Biochemist: How does a binder grip a surface where small alanines and greasy leucines lie among charged side chains and exposed backbone groups? That is the problem at this site on a bacterial acetyltransferase, and our binder is a nanobody.

The target sequence is: MFLKDSSNGHLVEVLDTAALFDPSETHFEGRYNWGEDLPDPEPFAKAAMIFPSGEALPRCWLDTHYRDDELRR

The starting nanobody is: QVQLVESGGGLVQPGGSLRLSCAASGSDSRFIEMGWYRQAPGEQRESVASMLYSGKPWYADSVKGRFTISRDNAKNTVALQMNSLKPEDTAVYYCHAVESYGDFVAQYWGQGTQVTVSS

Structural biologist: Every structure and binding effect we discuss is computed rather than measured. Numbering runs sequentially along each chain, not by an antibody scheme. The nanobody meets the site with its framework and all three binding loops, CDR1 to CDR3.

Biochemist: Each step modifies the best design so far. What happens with phenylalanine in place of Val105, in CDR3?

Structural biologist: It is predicted to bind worse, so valine stays. Valine nestles against the target's Leu57, Arg59 and Leu62 and makes a backbone hydrogen bond with Leu57. The variant cannot be placed reliably, so crowding by the ring is only a guess.

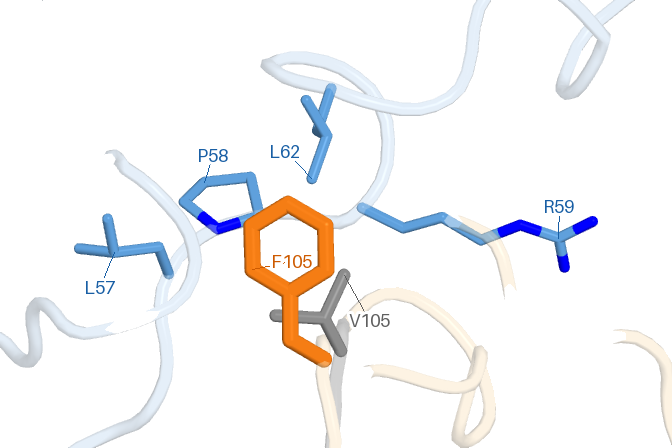
Phenylalanine (orange) in place of Val105 (gray), with target Leu57, Pro58, Arg59 and Leu62 in blue. Dashes in these pictures mark polar contacts in a single prediction; the discussion ignores those that don't recur across predictions.

Biochemist: And aspartate in place of Ser54, in CDR2?

Structural biologist: That is predicted to bind better, and it becomes the best design so far. Neither residue holds a steady contact with the target at this step, so the contacts don't explain the gain.

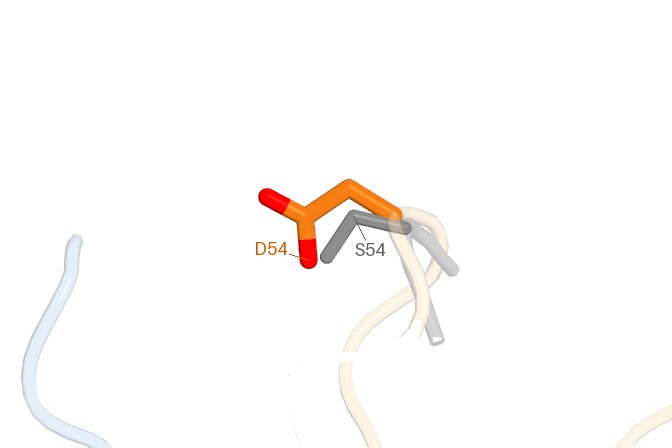
Aspartate in place of Ser54, with no target residue near enough to draw.

Biochemist: What about aspartate in place of Glu33, in CDR1?

Structural biologist: Predicted binding is worse, and glutamate stays. It rests against the target's Thr26, whereas aspartate only grazes Thr26 and Ala47, although the binder's Gln107 gains contact with that alanine. Since the charge is unchanged, the shorter reach is the likely cost.

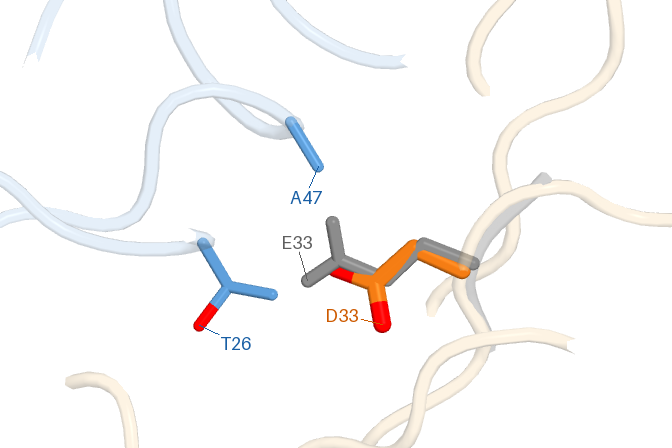
Aspartate in place of Glu33, beside target Thr26 and Ala47.

Biochemist: And arginine in place of Glu33?

Structural biologist: This one is predicted to bind far worse and is dropped. No dependable arrangement emerges to show what becomes of the contact with target Thr26. Arginine adds bulk and reverses the charge, and either could be responsible.

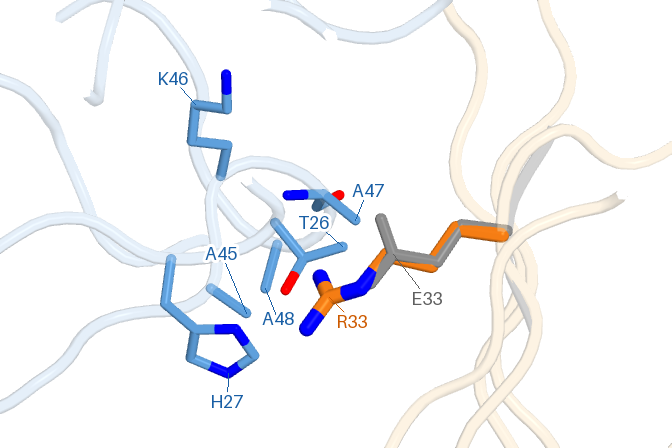
Arginine in place of Glu33, laid onto the earlier design's pose near target Thr26, His27, Lys46 and Ala47.

Biochemist: Suppose we combine threonine in place of Ser50, aspartate in place of Glu99 and arginine in place of Ala106?

Structural biologist: The combination is predicted to bind better, and all three carry forward. In CDR2, serine only brushes the target's Thr26 and His27, while threonine, with its extra methyl group, settles against His27. The other two positions, in CDR3, have no steady target contact before or after, and the binder's Trp109 loses contact with target Ala48. Threonine's packing may help, but no replacement is isolated here.

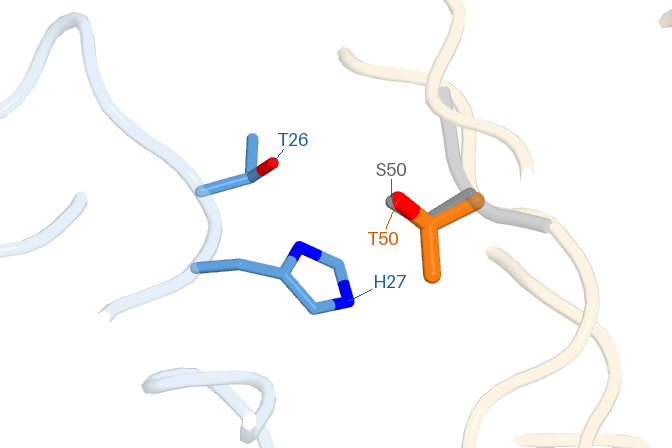
Threonine in place of Ser50, with target Thr26 and His27.

Biochemist: On that background, how does aspartate in place of Glu33 fare?

Structural biologist: Here it is predicted to bind far worse, so glutamate remains. The contact with target Thr26 disappears, and aspartate merely skims the target's Lys4. That different neighbour suggests the nanobody has shifted.

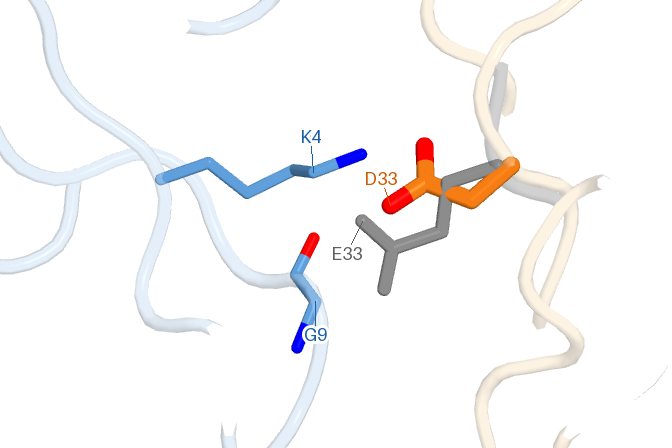
Aspartate in place of Glu33, with the old binder laid onto the new pose near target Lys4 and Gly9.

Biochemist: What of arginine in place of Ile32, glutamate in place of Leu52 and asparagine in place of Asp103?

Structural biologist: That design is predicted to bind far worse, and none of it is kept. In CDR1, isoleucine lies against the target's Leu62 and Asp63. Arginine gives up Leu62 and forms a salt bridge with Asp63, but sits near the target's positive Arg59, while the binder's Arg30 loses its own bridge to Asp63. Glutamate preserves leucine's contact with target Thr26. Asparagine retains the hydrogen bonds to target Arg59 and Tyr66 and adds packing against the tyrosine. I suspect position 32, though this step cannot separate the three.

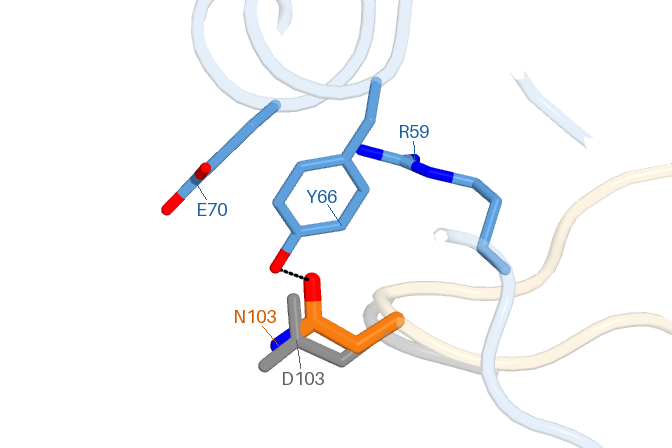
Asparagine in place of Asp103, with target Arg59, Tyr66 and Glu70.

Biochemist: How about tyrosine in place of Phe104, in CDR3?

Structural biologist: Predicted binding is about the same, and phenylalanine stays. Both rings lean on the target's Ala56, and the added hydroxyl appears to find no partner.

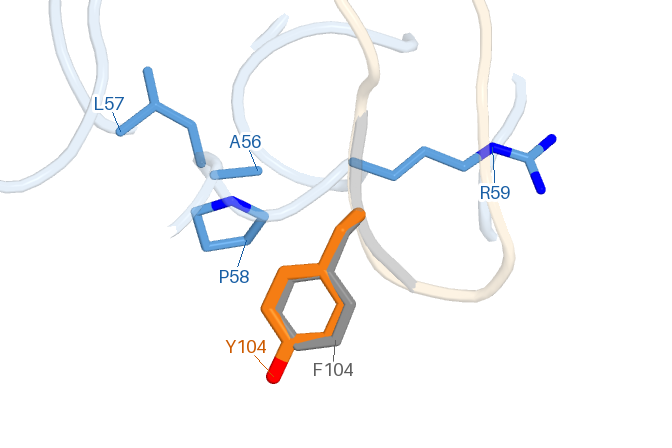
Tyrosine in place of Phe104, alongside target Ala56 through Arg59.

Biochemist: And next door, glycine in place of Asp103?

Structural biologist: It is predicted to bind worse, so we keep aspartate. The backbone hydrogen bond with target Arg59 survives, but the bond to target Tyr66 goes, and the binder's Val105 loses its packing against Arg59. Besides removing a polar side chain, glycine may loosen the loop.

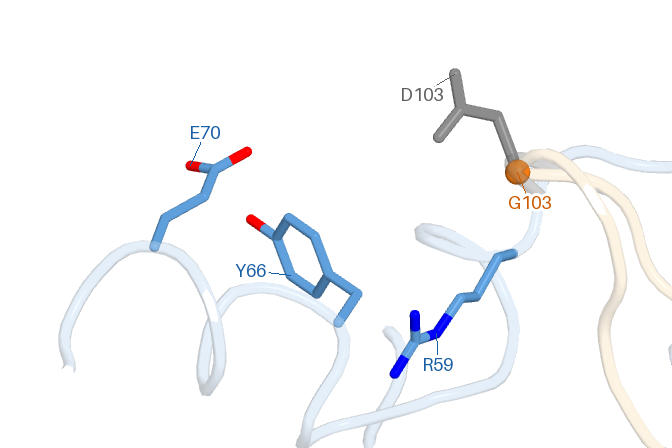
Glycine in place of Asp103, near target Arg59, Tyr66 and Glu70.

Biochemist: What does leucine in place of Gln107 do, further along CDR3?

Structural biologist: The variant is predicted to bind worse and is set aside. Glutamine hydrogen-bonds to the target's Ser6 and the backbone of Ala47 and Met49, while touching Ala48. Leucine lies against both alanines, but its side chain cannot hydrogen-bond. Elsewhere, the binder's His96 trades packing against Ala48 for a bond to the Ala47 backbone, Trp109 regains Ala48, and Gln44 loses target Trp34. Those adjustments apparently don't make up for the amide.

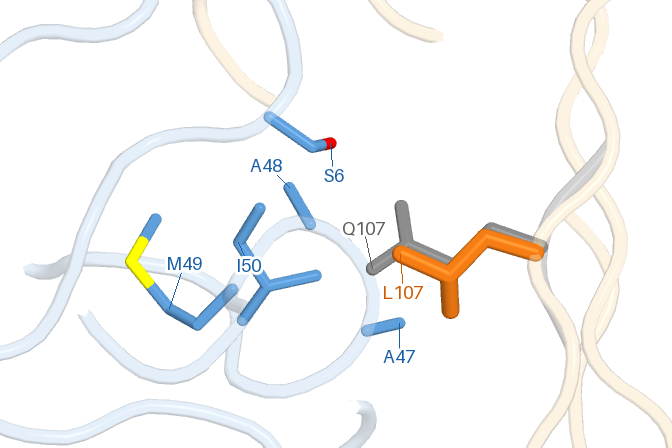
Leucine in place of Gln107, with target Ser6, Ala47, Ala48 and Met49.

Biochemist: Take alanine in place of Ser100, alanine in place of Asp103 and leucine in place of Phe104 together. What then?

Structural biologist: Binding is predicted to be far worse, and all three are discarded. The original CDR3 residues touch the target's Arg59, Tyr66 and Ala56. Trimming them together may undermine the loop, but the modelled complex is too uncertain to say which contacts survive.

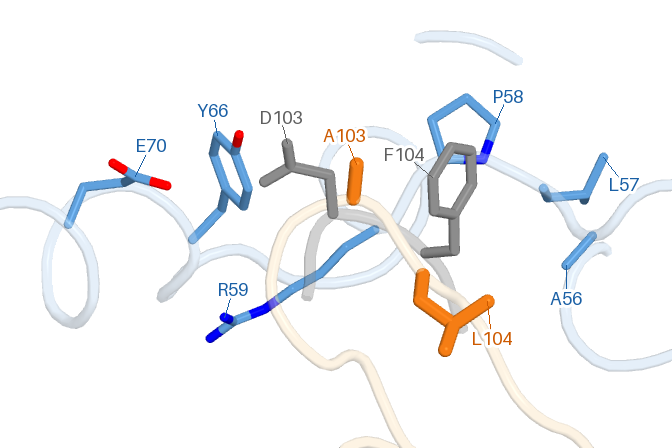
Alanine in place of Asp103 and leucine in place of Phe104, laid onto the earlier design's pose near target Ala56, Arg59 and Tyr66.

Biochemist: And serine in place of Thr50, tyrosine in place of Phe104 and serine in place of Gln107?

Structural biologist: This set is predicted to bind worse and isn't kept. Position 50 slackens to a light touch on target Thr26 and His27, tyrosine still meets target Ala56, and Ser107 loses glutamine's hydrogen bonds. Gains elsewhere, including a salt bridge from the binder's Lys56 to target Glu25, don't compensate. Tyrosine alone makes little difference, so the serines are the likelier cause.

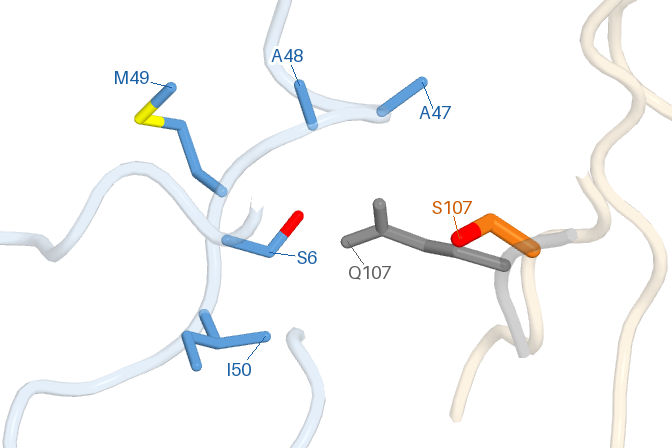
Serine in place of Gln107, with target Ser6, Ala47, Ala48 and Met49.

Biochemist: What about asparagine in place of Gly102, in CDR3?

Structural biologist: It is predicted to bind about equally well, so glycine remains. Either residue only grazes the target's Arg59, and the new side chain seems to add little.

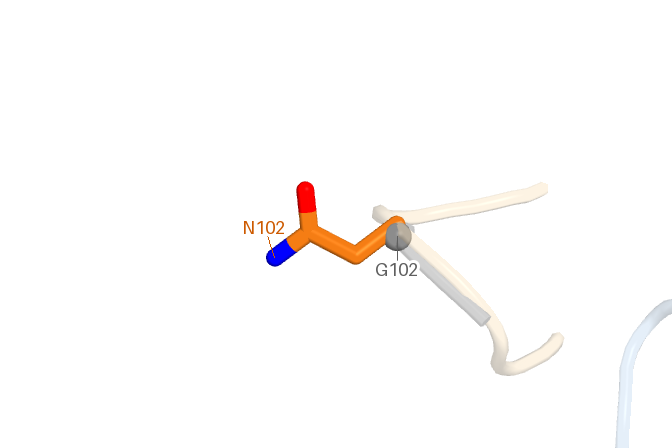
Asparagine in place of Gly102, with no target residue close enough to draw.

Biochemist: How does the design fare with phenylalanine in place of Glu33, asparagine in place of Asp103 and tyrosine in place of Phe104?

Structural biologist: It is predicted to bind far worse, and the best design so far stands. Phenylalanine reaches the target's Ala47 and Leu62 as well as Thr26, and the other two replacements preserve their contacts, so the contacts don't explain the loss. The earlier steps at position 33 make losing glutamate a reasonable suspect.

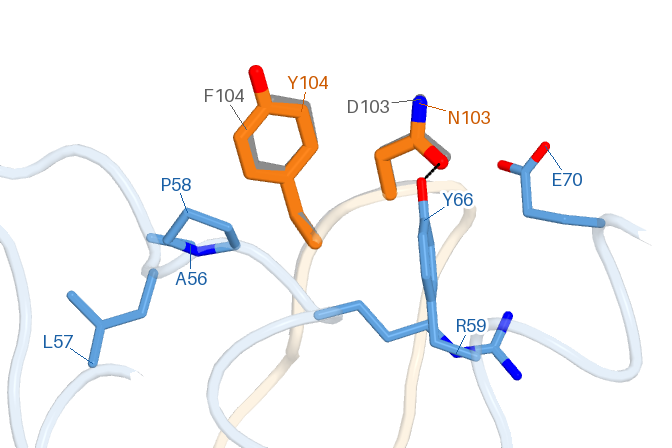
Asparagine in place of Asp103 and tyrosine in place of Phe104, with target Ala56, Arg59 and Tyr66.

Biochemist: And serine in place of Tyr53, threonine in place of Val105 and serine in place of Gln107?

Structural biologist: The prediction is far worse binding, so none carries forward. Position 53, in CDR2, has no steady contact either way. Threonine, shaped like valine but polar, keeps target Arg59 and Leu62 yet loses both packing and the backbone bond with Leu57. Of glutamine's hydrogen bonds, Ser107 retains only that to target Ala47. The binder's Ile32, His96 and Phe104 also lose packing, which suggests a wider loosening without singling out one replacement.

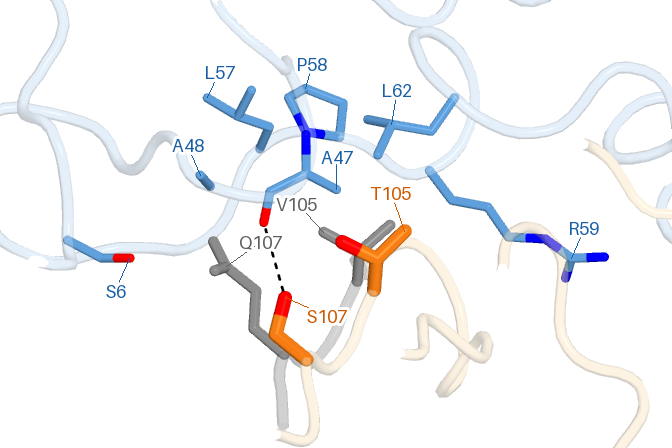
Threonine in place of Val105 and serine in place of Gln107, with target Ser6, Ala47, Leu57, Arg59 and Leu62.

Biochemist: What happens with isoleucine in place of Leu52, in CDR2?

Structural biologist: It is predicted to bind better and becomes the best design so far. Leucine rests on the target's Thr26 while isoleucine hardly reaches it, so the contacts offer no explanation. Branching nearer the backbone might suit the loop's shape.

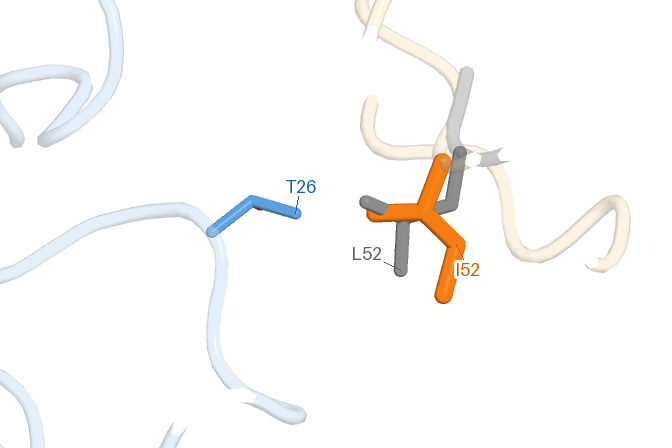
Isoleucine in place of Leu52, beside target Thr26.

Biochemist: And lysine in place of Ile32?

Structural biologist: That replacement is predicted to bind far worse, so isoleucine stays. Like arginine, lysine abandons target Leu62 and pairs with Asp63 close to the positive Arg59, while the binder's Arg30 loses its salt bridge. The design seems to sacrifice hydrophobic contact merely to exchange one bridge for another.

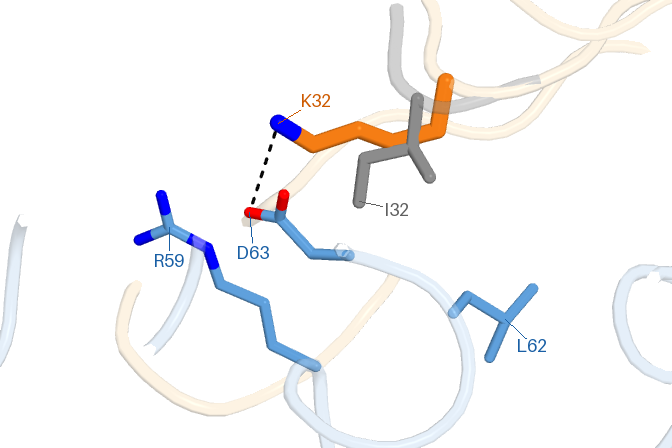
Lysine in place of Ile32, with target Arg59, Leu62 and Asp63.

Biochemist: Which design comes out best overall?

Structural biologist: It is this one: QVQLVESGGGLVQPGGSLRLSCAASGSDSRFIEMGWYRQAPGEQRESVATMIYDGKPWYADSVKGRFTISRDNAKNTVALQMNSLKPEDTAVYYCHAVDSYGDFVRQYWGQGTQVTVSS

It carries Thr50, Ile52, Asp54, Asp99 and Arg106, and is predicted to bind far better than the start, with a confidently modelled interface. In this complex Asp54 touches and hydrogen-bonds to the target's His65, a possible clue to its earlier benefit.

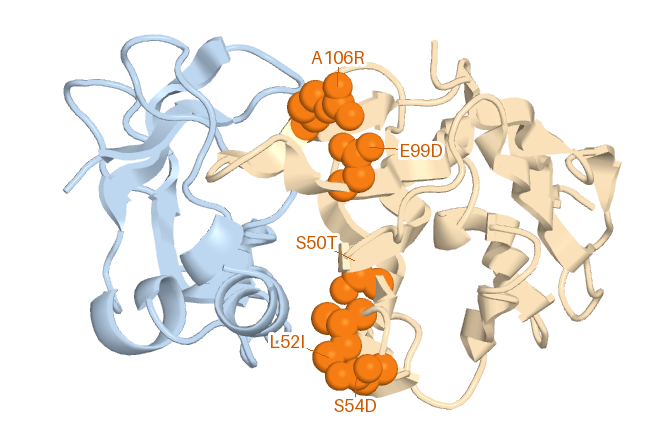
The whole final complex, with the target pale blue, the binder pale orange and side chains that differ from the start as orange spheres.

Biochemist: So what does this target want from a binder?

Structural biologist: The predictions favor a CDR3 whose backbone pairs with target Arg59 and Leu57 through positions 103 and 105. They favor a hydrogen-bonding side chain at 103, compact hydrophobic valine at 105, and glutamine at 107 to reach target Ser6 and the nearby backbone. Either phenylalanine or tyrosine serves at 104. In CDR1 they favor isoleucine at 32 against target Leu62 and glutamate at 33 against target Thr26. In CDR2 they favor Ile52 and Asp54, while Thr50 gains in the company of Asp99 and Arg106. Framework residues such as Tyr37 and Gln44 also meet the target, but go untested.

They disfavor positive charge at 32, shorter, bulkier or oppositely charged replacements at 33, a large ring at 105, and stripping the polar groups from 103 or 107. An added contact or salt bridge does not by itself promise better predicted binding.